# Fitting a minibinder to ribosomal protein bS20

A helical surface rich in arginine and lysine poses a chemical problem: a binder must accommodate positive charges while covering the nonpolar groups between them. The target here is one such protein, small ribosomal subunit protein bS20 from Myxococcia.

Target sequence: MATHKQALKRHRQSVGRAERNNYYKATMRTYIKAARLDLANGDKDAAGESVARVSRYLDRVASRGVIPKLRASRVKSRLNKALAAL

Starting minibinder, 73 residues: QTGVEALRELVQIVKAKNPAAAKQLIDILFAEDDYSPPEFDRAVEAVHSLLQKNGVDISLEETRRRTRIIVFQ

In silico complex, binder last:
């Protein structure tokens, strides 16, 4: 039987993970926005750098379980397709 | 029409009226990486408000159509 102390420990740990995940997601969204702006402006060199940066970050956060791997793949695919169209 | 084409079209329309609003548009459109239906509806309203504020005469329903293409395709 799980004790009340074990339940409190699980709650405390879940709060910490949620806060960490929110931080990673916020950073991810900032990188996505920067890449989308570069692509919309048609700046091939800047977009190449910003798409590469967010692509590496998406792989990292997916590997840590912050977002599903399918979501990371979908975002990367859209960004790479947009980059190739420049 | 692809999402990237739709995004560039809308960004160019907004930039023609107010260059600074292009970043605001991007911030609204990509505030979420995976929109739920209520989040999508709120984003459409925010995009439409930004367009009207900047003199871009695009209806709410046309804004919704464009936004759906941009964020899901």
């Amino acid at each position: 039987m799980a004790t009340h102390k074990q339940a409190l420990k699980r709650h405390r740990q879940s709060v910490g993970r949620a806060e960490r995940n929110n931080y990673y997601k916020a950073t991810m969204r900032t990188y996505i926005k920067a890449a989308r702006l570069d692509l919309a402006n048609g700046d091939k060199d800047a977009a190449g750098e910003s798409v590469a940066r967010v692509s590496r970050y998406l792989d990292r956060v997916a590997s840590r379980g912050v977002i599903p791997k399918l979501r990371a793949s979908r975002v990367k695919s859209r960004l790479n397709k947009a980059l190739a169209a420049l | 029409q692809t999402g990237v084409e739709a995004l560039r079209e809308l960004v160019q329309i907004v930039k023609a009226k107010n260059p600074a609003a292009a970043k605001q548009l991007i911030d609204i459109l990509f505030a979420e990486d995976d929109y739920s239906p209520p989040e999508f509806d709120r984003a459409v309203e925010a995009v439409h408000s930004l367009l009207q504020k900047n003199g871009v005469d695009i209806s709410l329903e046309e804004t919704r159509r464009r936004t759906r293409i941009i964020v899901f395709q």

All structures and binding outcomes below are computed predictions rather than experimental measurements.

At the start, the binder's helix 1 lies against target A40, N41 and A82, and its helix 2 against target K33, R36 and L37. An acidic loop after helix 2 meets target R29 and R71. Each step makes several substitutions in the binder and is compared with the running best.

## Helix 2 and the adjoining loop

Step 1 combines F30->M with A31->Q and ranks far lower than the start. Binder F30, in helix 2, rests against target R36, while A31 in the loop only grazes target R29 and K33. The variant has no reliable modelled placement. An aromatic ring offers arginine a flat face that methionine lacks, which may matter, although the larger glutamine could also crowd the loop.

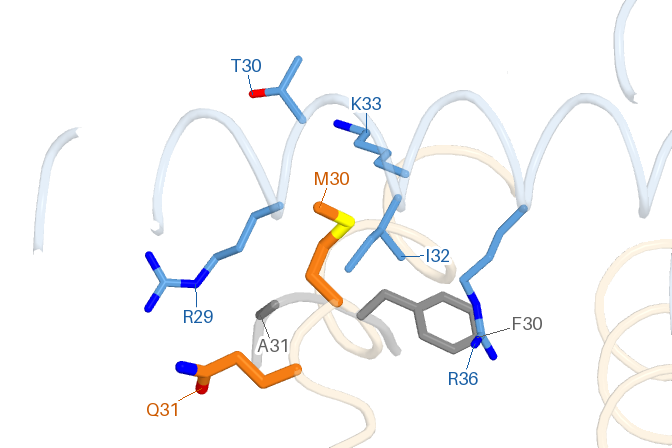
F30->M and A31->Q near target R29, K33 and R36, with old side chains gray, new ones orange and target residues blue. Dashes in these pictures mark polar contacts in a single prediction; the description keeps to bonds found in a majority of the models.

In step 2, I26->V and E32->H are disfavored by the calculation, plainly so. Binder I26 in helix 2 lies against target K33, R36 and L37, and loop residue E32 forms a salt bridge with target R29. Valine is a carbon smaller and histidine lacks the negative charge, so either could explain why the complex becomes uncertain.

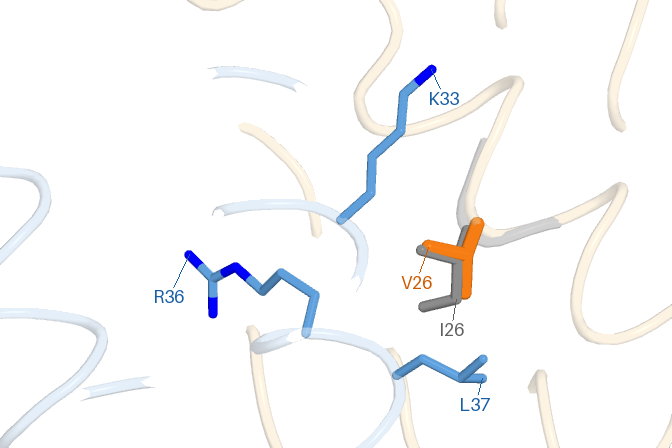
I26->V beside target K33, R36 and L37.

## Helix 1 and the C-terminal end

Step 3, L7->F with D27->N, is expected to hurt greatly. Binder L7 in helix 1 sits against target R36 and A40, and D27 in helix 2 brushes target K33. No dependable pose emerges. A rigid ring may fit poorly in leucine's space, and asparagine removes a negative charge near a lysine.

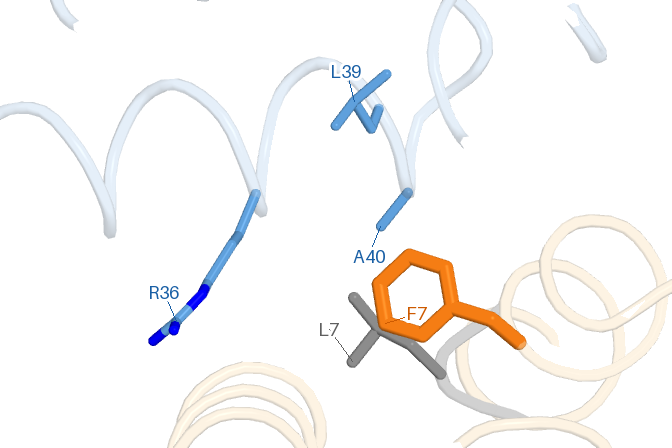
L7->F with target R36, L39 and A40.

K15->F and Q73->L, in step 4, rank far lower. Binder K15 in helix 1 donates a hydrogen bond to target N41, and the terminal Q73 only skims target R78. Both polar side chains become hydrophobic, but with no trustworthy model of the variant, the cause remains open.

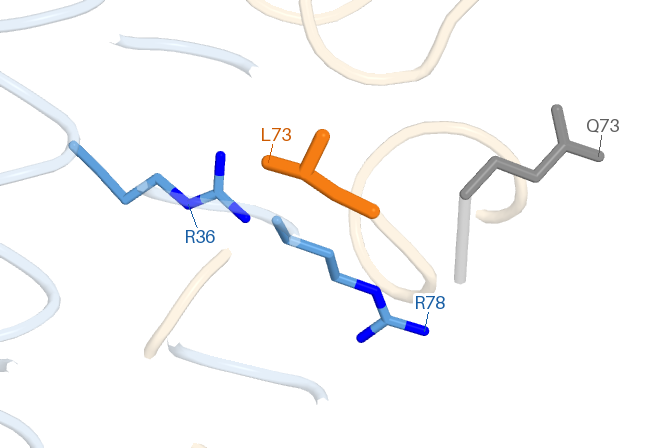
Q73->L near target R36 and R78, with the variant laid onto the earlier design's pose.

## The acidic loop and outlying positions

The calculation strongly disfavors step 5, D33->S with F72->L, and cannot settle on a pose. Binder D33 touches target M28 and forms salt bridges with target R29 and R71, whereas F72 in helix 4 hardly reaches target R78. Serine cannot replace a carboxylate between arginines, making it the likelier, though unisolated, cause.

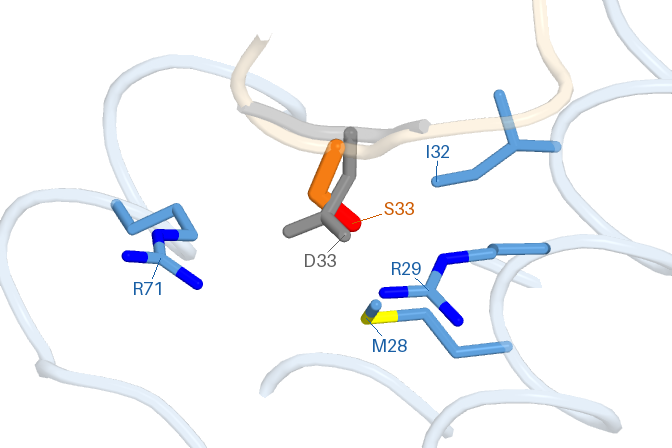
D33->S among target M28, R29, I32 and R71, superimposed on the earlier design's pose.

Step 6 makes D57->N and I69->R, and the ranking is essentially unchanged. Neither the binder's loop position 57 nor position 69 in helix 4 keeps a contact with the target, before or after, which probably explains why the shift in charge is tolerated. The start remains the running best.

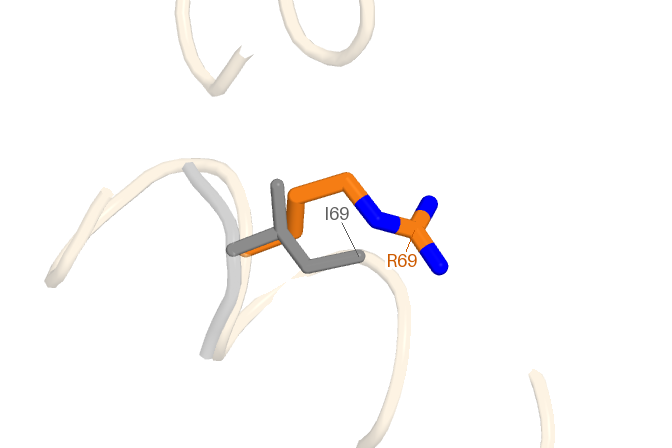
I69->R, with no target residue close enough to be drawn.

## The middle of helix 1

Step 7 pairs R8->L with F30->Y and ranks far lower, with no secure placement. Binder R8 in helix 1 lightly touches target L39, A40, G42 and L86, and leucine gives up its reach and polar tip. Tyrosine keeps the ring that meets target R36 but adds a hydroxyl, which may be hard to accommodate.

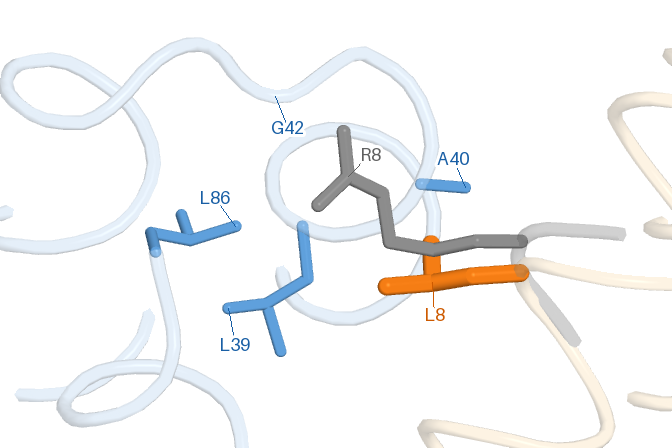
R8->L near target L39, A40, G42 and L86.

V11->Y and Q24->E, in step 8, are expected to help, and both pass into the running best. Binder V11 in helix 1 reaches only target A40. Tyrosine spreads across target L37, A40 and N41 and hydrogen-bonds to N41, suiting a patch that is nonpolar with a polar edge. Binder position 24 in helix 2 has no lasting contact in either form, and I26 loses touch with target R36. The new contacts point to tyrosine, though glutamate's charge may also help near this basic target.

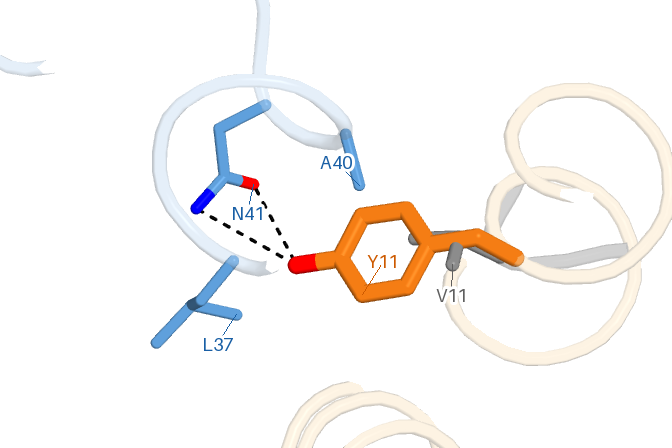
V11->Y against target L37, A40 and N41.

Step 9, Y11->S with V71->Q, is heavily disfavored and leaves the pose in doubt. Serine is too small to cover target L37, A40 and N41 as binder Y11 does, so a hydroxyl alone may be insufficient. Binder V71 in helix 4 makes a backbone hydrogen bond to target R78, which a new side chain could disturb indirectly.

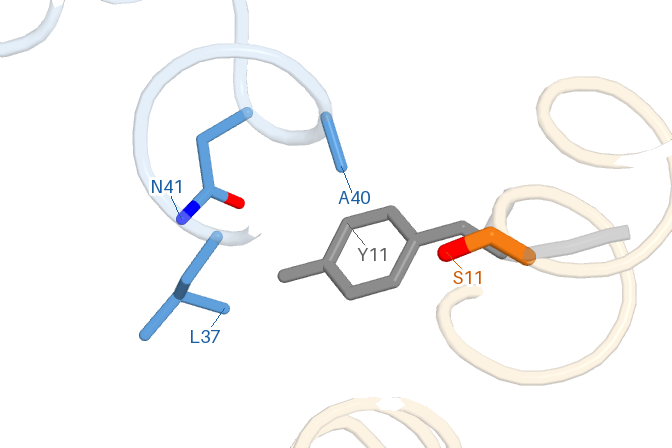
Y11->S beside target L37, A40 and N41, with the variant placed on the earlier design's pose.

## Contacts with the target's arginines

In step 10, E32->Q and D34->Q rank far below the running best. Binder E32 pairs with target R29, while D34 both leans on target R71 and forms a salt bridge with it. Glutamine can hydrogen-bond but carries no charge. The variant's lack of a credible pose suggests that charge matters in this loop, without showing which acid matters more.

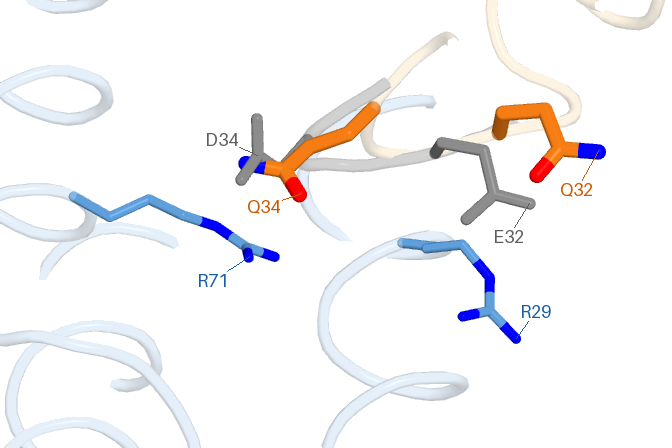
E32->Q and D34->Q facing target R29 and R71.

Step 11 brings L7->M, F72->W and Q73->I, a set expected to hurt badly. In the running best, binder L7 just brushes target R36, F72 hydrogen-bonds through its backbone to target R78, and Q73 grazes that same arginine. Bulkier, greasier terminal residues may disturb this arrangement, but the variant cannot be placed reliably and these contacts single out no cause.

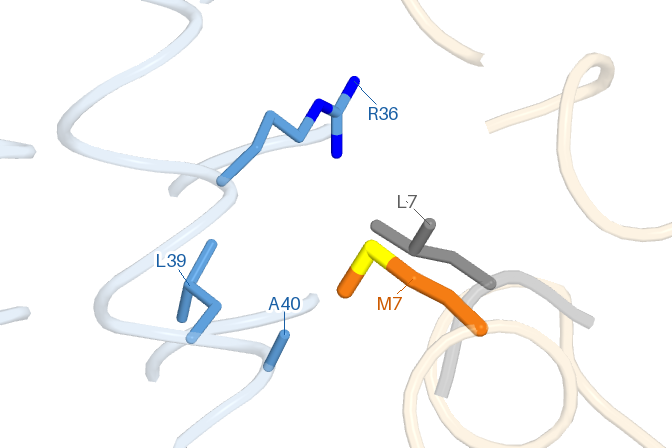
L7->M near target R36, L39 and A40.

I26->Q with D33->N, step 12, also ranks far lower and yields no convincing complex. Glutamine puts a polar group where binder I26 meets target K33 and L37. Asparagine keeps roughly the shape of binder D33, which touches target M28, but cannot form its salt bridges to target R29 and R71. As with serine, lost charge is a plausible explanation.

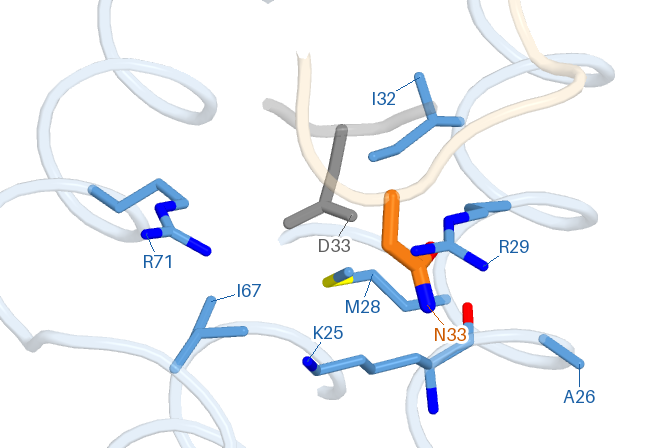
D33->N near target M28, R29 and R71, overlaid on the earlier design's pose.

## Along helix 1 and across to helix 2

Step 13 tries R8->Y and K15->L, which the calculation strongly disfavors. Binder R8 now rests on target A40, and K15 hydrogen-bonds to target N41. The variant's position is unresolved. Since leucine at position 8 also appears in a poor variant, that site may prefer a long, flexible, charged side chain.

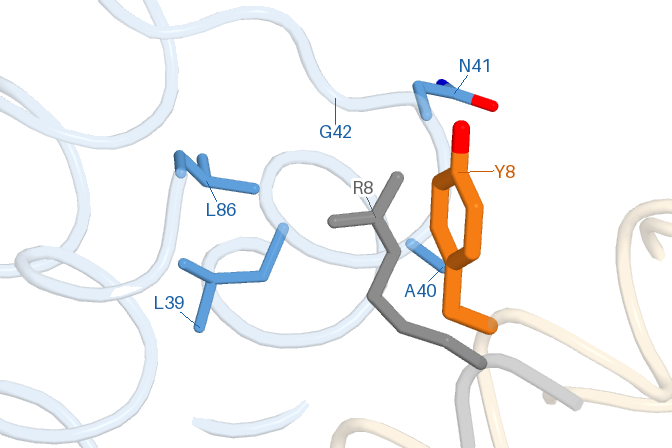
R8->Y near target L39, A40, N41, G42 and L86.

Step 14, V4->I with F72->Q, ranks far higher and becomes the running best. Binder V4 in helix 1 contacts only target A82, whereas isoleucine also reaches target L39 and L86, apparently filling a hydrophobic patch more completely. Binder Q72 only grazes target R78, without the earlier backbone hydrogen bond.

Elsewhere, binder R8 gains a hydrogen bond to the backbone of target A40, and I26 regains target R36. Binder D33 and D34 stop packing against target M28 and R71, respectively. Isoleucine offers the clearest explanation for the gain, but glutamine's share is unknown.

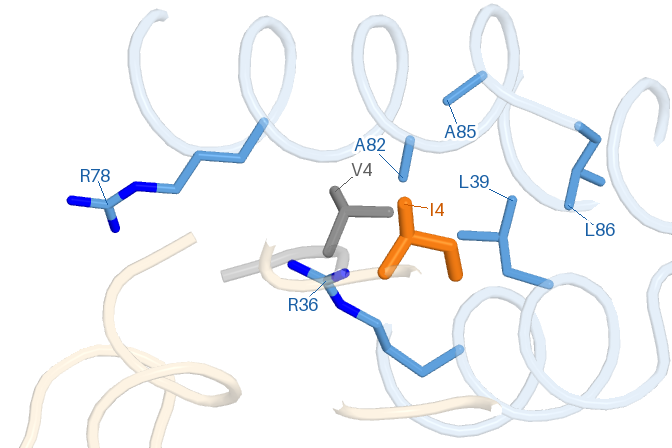
V4->I among target L39, A82, A85 and L86.

E9->K, K15->M and E39->Q, in step 15, are favored by the calculation, and all are carried forward. Binder positions 9 in helix 1 and 39 in helix 3 make no steady target contact before or after. M15 merely brushes target N41, giving up lysine's hydrogen bond. The contacts do not explain the gain. They do show that this bond is dispensable here, so its loss alone is a weak explanation for steps 4 and 13.

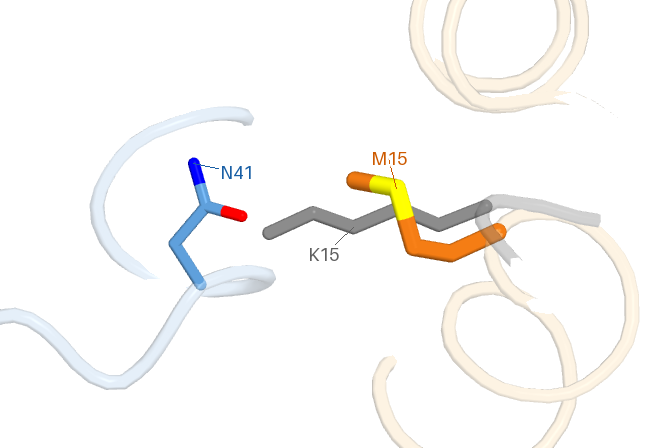
K15->M beside target N41.

Step 16 combines I26->V, D27->T and E32->D and is expected to hurt severely, with no firm pose. Binder I26 covers target R36 and L37, D27 skims target K33, and E32 pairs with target R29. Valine shrinks the nonpolar contact, threonine removes a charge, and aspartate keeps its charge on a shorter arm. Any of these could contribute.

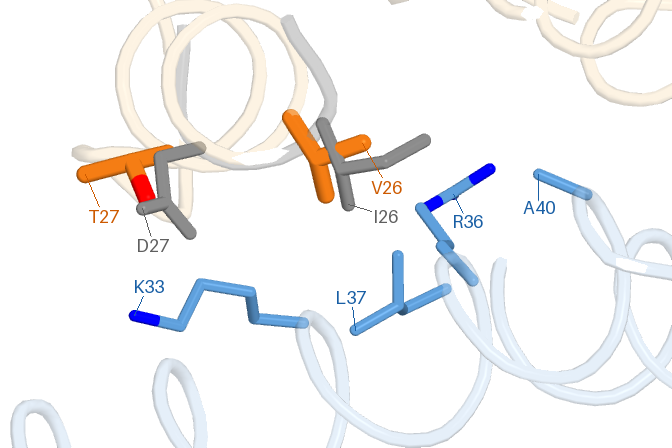
I26->V and D27->T near target K33, R36, L37 and A40.

## What the target wants

The best design overall comes from step 15 and carries V4->I, E9->K, V11->Y, K15->M, Q24->E, E39->Q and F72->Q. It ranks far higher than the start, and its interface is predicted with confidence.

Final sequence: QTGIEALRKLYQIVMAKNPAAAKELIDILFAEDDYSPPQFDRAVEAVHSLLQKNGVDISLEETRRRTRIIVQQ

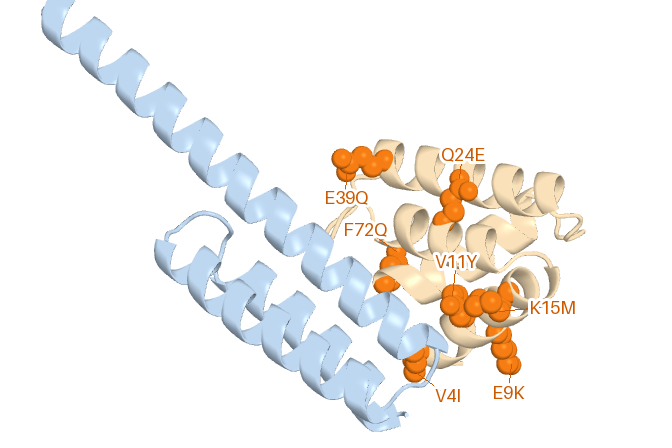
The final complex, with the target pale blue, the binder pale orange and side chains that differ from the start as orange spheres.

In binder helix 1, the predictions favor a branched hydrophobic I4 against target L39, A82 and L86, and L7 against target A40. They favor a long hydrogen-bond donor, R8, reaching the backbone of target A40, and an aromatic with a polar tip, Y11, spanning target L37, A40 and N41.

In helix 2, they favor nonpolar bulk, with I26 on target R36 and L37 and F30 on R36. The loop is best kept acidic, with E32 meeting target R29 and D33 bridging target R29 and R71. At the C-terminal end, binder Q72 hydrogen-bonds to target R78 through its backbone in the final model.

The predictions discourage neutralizing the loop, shrinking binder positions 11 or 26, replacing L7, R8 or F30, and making position 73 hydrophobic. Because every step changes several residues, these cautions apply most firmly to the combinations tried.